The target is a bacterial phytanoyl-CoA dioxygenase.

Target sequence: MKLNSEFEQFWENGYIIVREAFEKEEMQIIKRVITLQHEINQRVEDVRERILEGERPFFETIFVWNDTARHDIFAKATRSHKIMERLEFFYGDEVYVYHNKVALKYPGIIGFAYHQDYAYWYGMGNLYPDMASAFIAVDKSNKQNGCLKIIEGSHKMGRIDHVFNDGVANSEVCPDRLAVILKKLPEVHLELNAGDMVIFHCNTLHGSDDNNSKNSRIALIGTYNTKHNNPYPTNHTHPNYQPQAKVYERITEADMNALPDFELEFLDQTTDACSSL

Starting binder sequence: GTEKVIKFLEKLRDATEEELEELSQSQEYKDVLKILMSERMFKMVSNSKYHLRILVKAFAKVAKQIKDPELLIEAAKIVVGQFMFHFFGYPF

This is the structural model for those sequences.
Amino acid sequence: MKLNSEFEQFWENGYIIVREAFEKEEMQIIKRVITLQHEINQRVEDVRERILEGERPFFETIFVWNDTARHDIFAKATRSHKIMERLEFFYGDEVYVYHNKVALKYPGIIGFAYHQDYAYWYGMGNLYPDMASAFIAVDKSNKQNGCLKIIEGSHKMGRIDHVFNDGVANSEVCPDRLAVILKKLPEVHLELNAGDMVIFHCNTLHGSDDNNSKNSRIALIGTYNTKHNNPYPTNHTHPNYQPQAKVYERITEADMNALPDFELEFLDQTTDACSSL
Amino acid sequence: GTEKVIKFLEKLRDATEEELEELSQSQEYKDVLKILMSERMFKMVSNSKYHLRILVKAFAKVAKQIKDPELLIEAAKIVVGQFMFHFFGYPF
Repeated sequence: MKLNSEFEQFWENGYIIVREAFEKEEMQIIKRVITLQHEINQRVEDVRERILEGERPFFETIFVWNDTARHDIFAKATRSHKIMERLEFFYGDEVYVYHNKVALKYPGIIGFAYHQDYAYWYGMGNLYPDMASAFIAVDKSNKQNGCLKIIEGSHKMGRIDHVFNDGVANSEVCPDRLAVILKKLPEVHLELNAGDMVIFHCNTLHGSDDNNSKNSRIALIGTYNTKHNNPYPTNHTHPNYQPQAKVYERITEADMNALPDFELEFLDQTTDACSSL
Repeated sequence: GTEKVIKFLEKLRDATEEELEELSQSQEYKDVLKILMSERMFKMVSNSKYHLRILVKAFAKVAKQIKDPELLIEAAKIVVGQFMFHFFGYPF
């Protein structure tokens, strides 16, 4: 009954909000993992220095990965049955984790312009917009710290053209077209507590405002592809479908023992990518 | 152009850890990055000592494995692509 209602909302609006999808305590554990990483602390200091020098730095992403066999705390969250079972029901197909990232919007970081994720995945070889993302709020997310904003129903337009402009963090929709879209479709700011999540379609227009607060807005973002939508071969790192075990267990302190070494993973992935040369 | 990239990568092949750290902050390295990546990518990478250090380590690792100069260029492009994907991802 609830799943049928969520199905209708997802396809009508292009997104759903799942309140308390994870416990706040689970997010506290994830946040500790994120903030205790030496690599992340160095990134935070670099950003702080740029802000003190008067820059308005772009959105910072750390820890992007696409390994389907991963067993760390991040994989435990992004392979949660709470996400994957919903997506399998929405799309009528098996799904797999395709692309993950930790999104780090610290004080002073500017937001993302409105875009569709499928504008990118289309170029990377996915023939169908049979993909979605899950935005898991690790921190409370509100207008002051740059929460997600979306345009309801925008996925129904299909994929539209994007451009890159200097001075924005990402590709964006043409401003004249965006102005027309905003007259016809409602803009919604998605304020979330830690442990809430948003699941949204790959053609849903979304972005975020600047973080003008004193508080971080950290999120864990999973992107999912459907079983029959493998990217055609190019020189990219996104995986073909492989079955993935869904996680039914809650995140606990014990999961801090299975931490990734992102630098080593990158160096190994680079070696593997070059091995066919 | 590509001759600068090849010569830099060949220099990395014999570099010590201390030399890699120094090279990660060098103008020569930044000039090579400007050849290998878009202006937008360069701005994202050059703002972080951490990213510059990790990327130069990846270049050094690949340069030790690949002797053919033309294959070094292809390897450098793969390194940049993997790096941008791994550390910056695609816009959300």

All structures here are computed, and the effect of each substitution is inferred from a predicted interface rather than measured.

Q: What happens when helix 6 of the binder takes L to K at position 71?

A: This is a predicted gain, and K71 is kept. The leucine only grazes the target's L277, whereas the lysine rests against it. Lysine's long hydrocarbon stem may supply the reach while its charged tip stays in water. Elsewhere, the binder's F85 loses its packing against the target's N66.

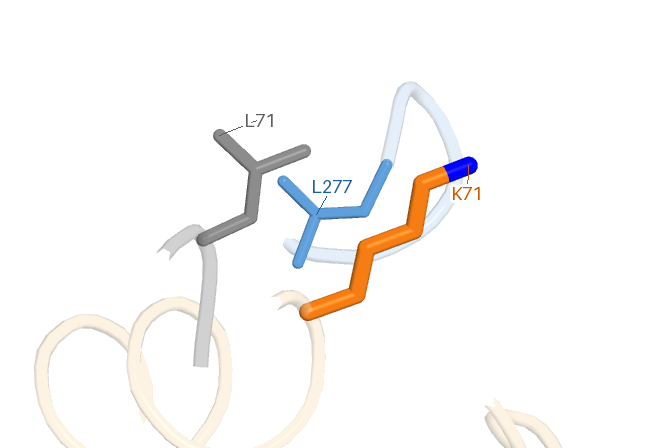
L to K at binder position 71 beside the target's L277, with the old side chain gray, the new one orange and target residues blue. The close-ups each come from a single predicted structure, whose polar contacts are dashed; the text goes by what most predictions agree on, which may be fewer bonds.

Q: How does the binder fare with N to A at loop position 47, plus K to E at position 71 and F to M at position 85 in helix 6?

A: The set brings a predicted loss and is dropped. A47 and E71 scarcely reach the target's R50 and L277, against which their predecessors packed. M85 keeps the target's T237 and H238 but gives up F63, W65 and M124, which the broad phenyl ring covered. The binder's E74, I78 and Q82 also lose contacts with the target's tail. Packing thins in several places, so no single substitution can be blamed.

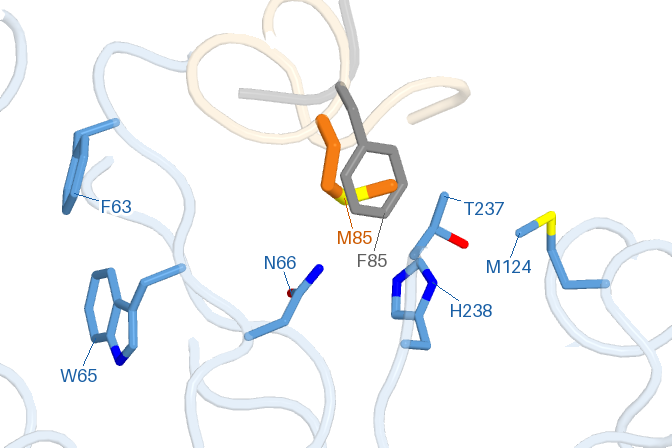
F to M at binder position 85, with the target's F63, W65, N66, M124, T237 and H238.

Q: What comes of F to N at position 88, in helix 6?

A: A predicted gain follows, and N88 is carried forward. The phenylalanine only brushed the target's E60, T61 and F63, and the asparagine has no consistent partner. The binder's F87 now meets the target's F63, while its F85 leaves T237. These contacts do not clearly explain the result.

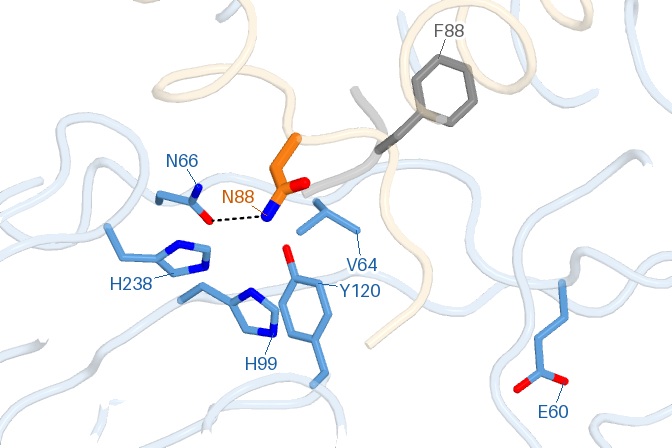
F to N at binder position 88, with the target's E60, V64, N66, H99, Y120 and H238.

Q: What if helix 6 takes F to Y at position 85, F to Y at position 87 and N to F at position 88?

A: Together they give a predicted gain and become the best design so far. F85 had been left skimming the target's N66; Y85 hydrogen-bonds to it and also packs against V64, H99 and H238. Tyrosine's ring and hydroxyl plausibly suit this partly polar patch. Y87 keeps the target's F266 and trades F63 for R43, while the restored F88 settles against the target's F59.

The binder's Y50 also gains a hydrogen bond to the target's E39, and its H51 lets go of R43. This step alone cannot divide the credit.

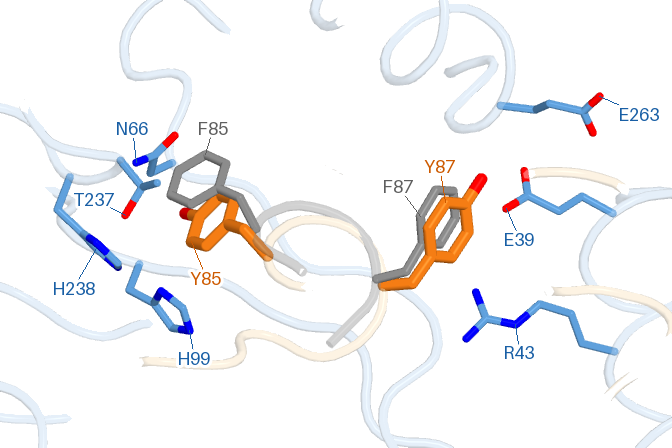
F to Y at binder positions 85 and 87, the old binder overlaid on the new pose, with the target's E39, R43, N66, H99, T237, H238 and E263.

Q: What does Y to F at position 87 do on its own?

A: It produces a predicted loss, so Y87 stays. The ring keeps the target's F266 but returns from R43 to F63, and the binder's Y50 loses its hydrogen bond to the target's E39. Only a hydroxyl has been removed, which suggests that it helps seat the ring beside the polar arginine.

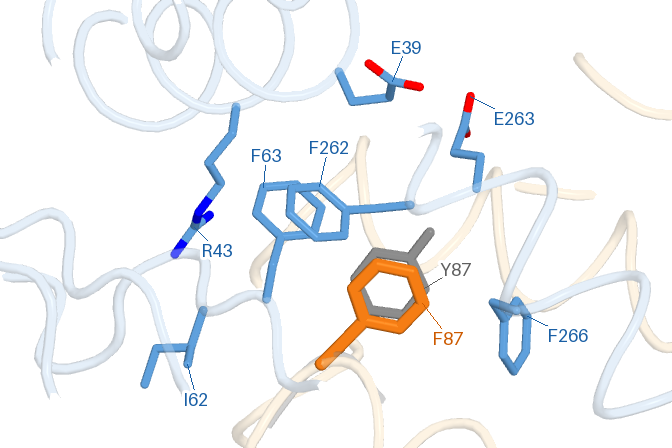
Y to F at binder position 87, with the target's E39, R43, I62, F63, F262, E263 and F266.

Q: What is the effect of Q to L at position 65 in helix 5, with I to V at position 78 and F to I at position 83 in helix 6?

A: The predicted loss is large, and none is kept. Leucine cannot make Q65's hydrogen bond to the backbone of the target's T271. The shorter V78 holds the target's A273 and C274 but misses L277, while I83 still meets F266. The binder shifts on the target, and its Y50 loses the bond to E39. Any of these substitutions could contribute.

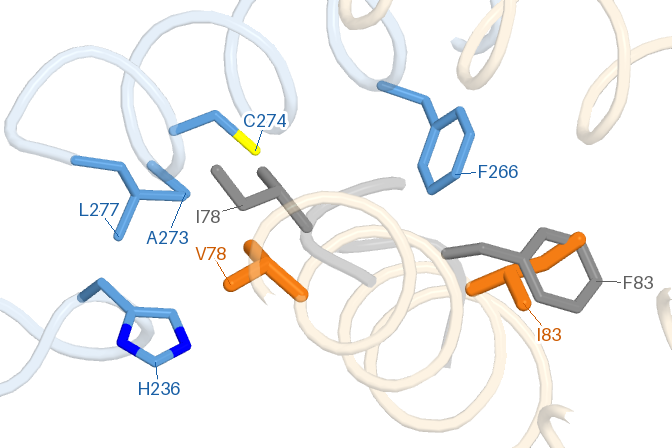
I to V at binder position 78 and F to I at position 83, with the target's H236, F266, A273, C274 and L277.

Q: How about M to I at position 44, in helix 4?

A: The prediction is essentially unchanged, and M44 remains. Methionine lies against the target's F59 and isoleucine against the adjacent F58, while the binder's Y90 picks up the target's Y120. Either hydrophobic side chain seems able to find an aromatic partner here.

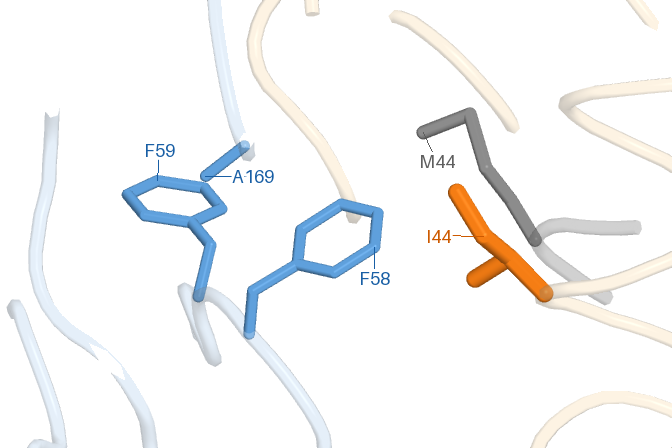
M to I at binder position 44, with the target's F58, F59 and A169.

Q: What follows from R to L at position 40 in helix 4, S to M at loop position 48 and K to R at position 71 in helix 6?

A: This combination is set aside after a large predicted loss. L40 and R71 keep their predecessors' target partners, F164 and L277. M48 replaces serine's hydrogen bond to the target's D46 with packing against R43, D46 and E60. The binder's N47 and Y50 gain hydrogen bonds, but its Y85 and Y87 lose the target's H99 and R43, respectively. A greasy side chain among charged residues is a plausible cause, though it is not tested alone.

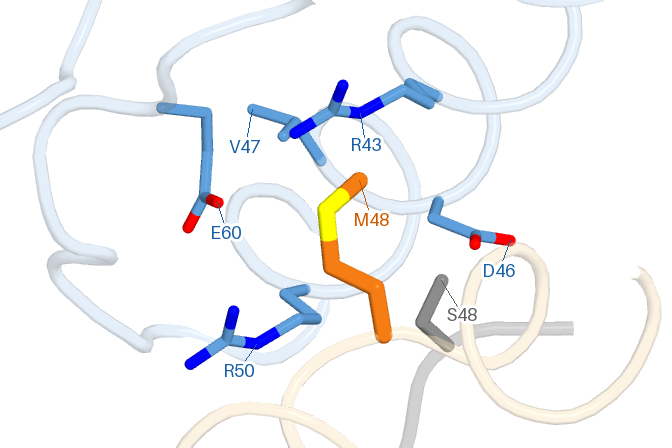
S to M at binder position 48, with the target's R43, D46, V47, R50 and E60.

Q: What does A to V at position 58, in helix 5, bring?

A: It brings a large predicted loss, and A58 is retained. Alanine sits against the target's F266, and valine touches L267 and T270 as well. However, the salt bridges from the binder's K57 and K61 to the target's E263 and D268 both disappear. The branched side chain probably wedges apart surfaces that need to lie close, so more contact need not mean a better fit.

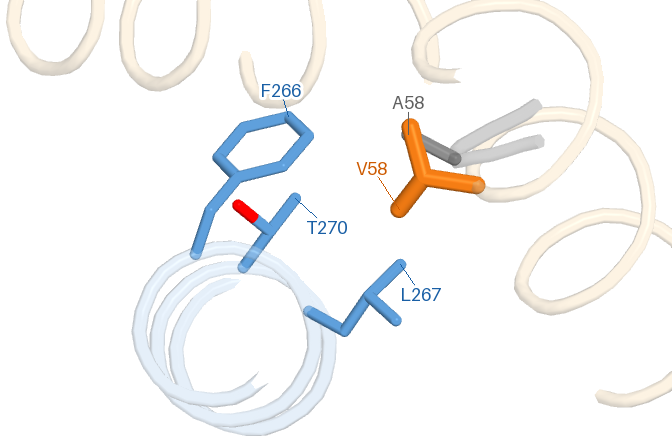
A to V at binder position 58, with the target's F266, L267 and T270.

Q: How does Q to K at position 65, in helix 5, turn out?

A: The outcome is a predicted loss, leaving Q65 in place. Lysine still lies against the target's T271 but lacks glutamine's hydrogen bond to its backbone, and the binder's K61 slips off T271. Leucine also lacked this bond, so the amide appears to matter.

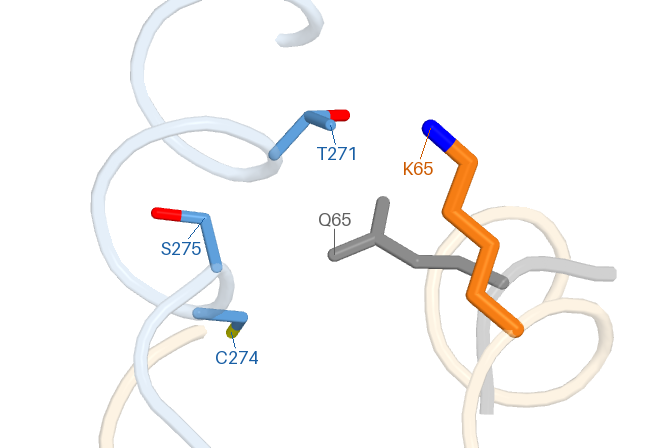
Q to K at binder position 65, with the target's T271, C274 and S275.

Q: And K to E at position 57, in the same helix?

A: A large predicted loss results, and K57 stays. Its salt bridge with the target's E263 gives way to neighbouring negative charges, which likely repel. The binder's K61 also leaves the target's T271. New packing from the binder's I54 and Y90 to the target's L267 and N170 does not compensate.

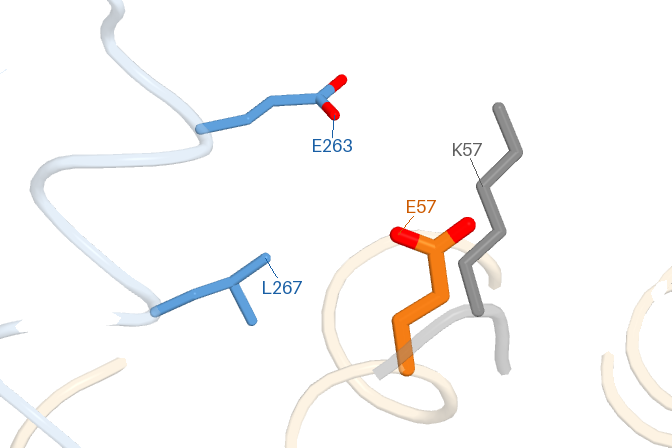
K to E at binder position 57, with the target's E263 and L267.

Q: What happens with F to M at position 88, in helix 6?

A: It is a predicted loss, so F88 is kept. Methionine gives up the packing against the target's F59 and merely grazes V64. The binder's H51 regains the target's R43, but its Y50, Y85 and Y87 lose E39, H99 and R43, respectively. Since asparagine outdid phenylalanine earlier, the ring's value seems to depend on its surroundings, perhaps on the neighbouring tyrosines.

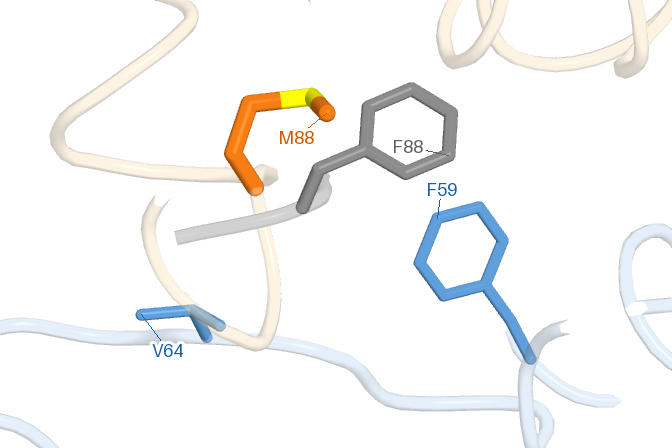
F to M at binder position 88, with the target's F59 and V64.

Q: What is the result of Q to A at position 82, in helix 6?

A: The substitution gives a predicted loss and is discarded. Glutamine rests on the target's A273, while alanine has only glancing contact with F266 and T270. It is probably too short to span the gap.

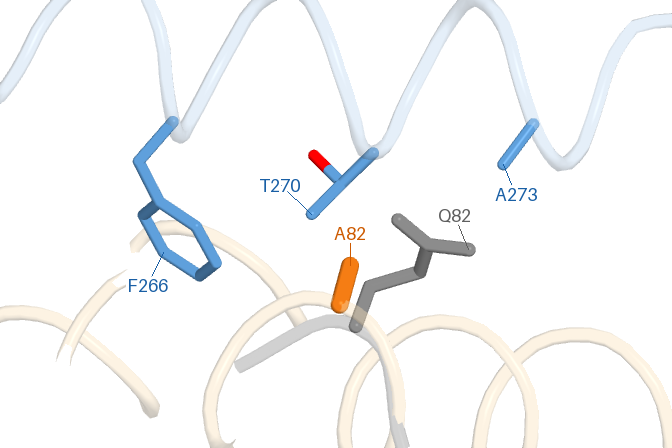
Q to A at binder position 82, with the target's F266, T270 and A273.

Q: What does N to D at loop position 47 do?

A: The design shows a predicted loss, and N47 remains. In the best design so far, asparagine lies against the target's E55; aspartate turns to R50, perhaps steered by its negative charge. The binder's H51 and Y90 gain contacts, but its K61, Y85 and Y87 lose the target's T271, H99 and R43, respectively. A local change thus seems to unsettle the wider interface.

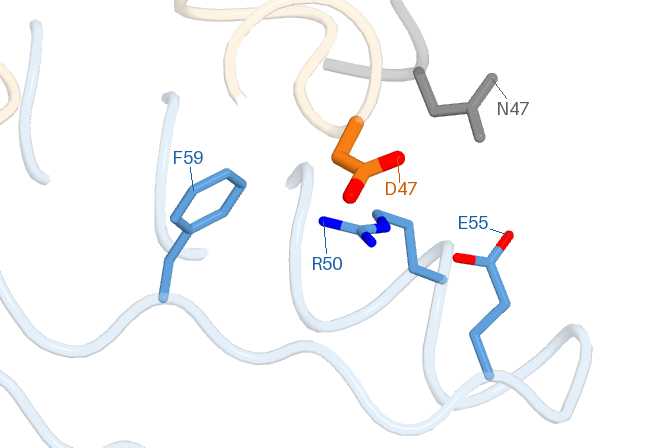
N to D at binder position 47, with the target's R50, E55 and F59.

The best design overall comes from the fourth step. It differs from the start by L to K at position 71 and F to Y at positions 85 and 87, a large predicted gain with a confidently modelled interface.

Final binder sequence: GTEKVIKFLEKLRDATEEELEELSQSQEYKDVLKILMSERMFKMVSNSKYHLRILVKAFAKVAKQIKDPEKLIEAAKIVVGQFMYHYFGYPF

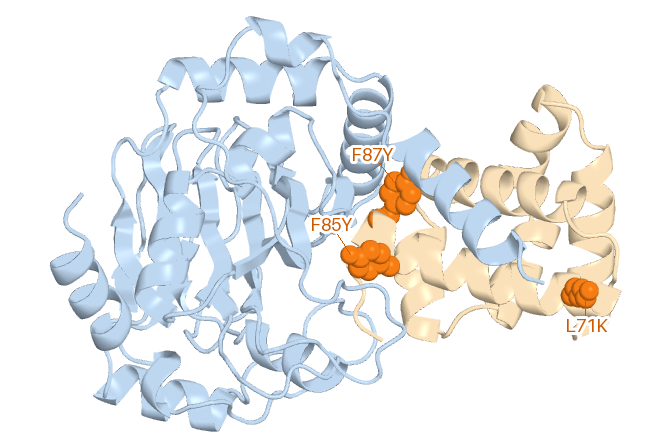
The final complex, with the target pale blue, the binder pale orange and side chains that differ from the start as orange spheres.

The predictions favor a binder that closely covers the target's F266, using I54, F83, H86, Y87 and a small residue at position 58. Beside this core, they favor lysines at binder positions 57 and 61, opposite the target's E263 and D268. Along the target's tail, they favor Q65 bonding to the backbone of T271, with the binder's K71, I78 and Q82 long enough to reach L277 or A273.

Elsewhere, the preferred model places tyrosines at binder positions 50, 85 and 87, against the target's E39, N66 and R43, and in that setting phenylalanine at 88 against the target's F59. The binder's loop does best with neutral N47 and with S48 bonding to the target's D46, while position 44 accepts methionine or isoleucine. The predictions argue against added bulk at 58, negative charge at 47 or 57, losing the amide at 65 or the hydroxyl at 87, and shortening the side chain at 82.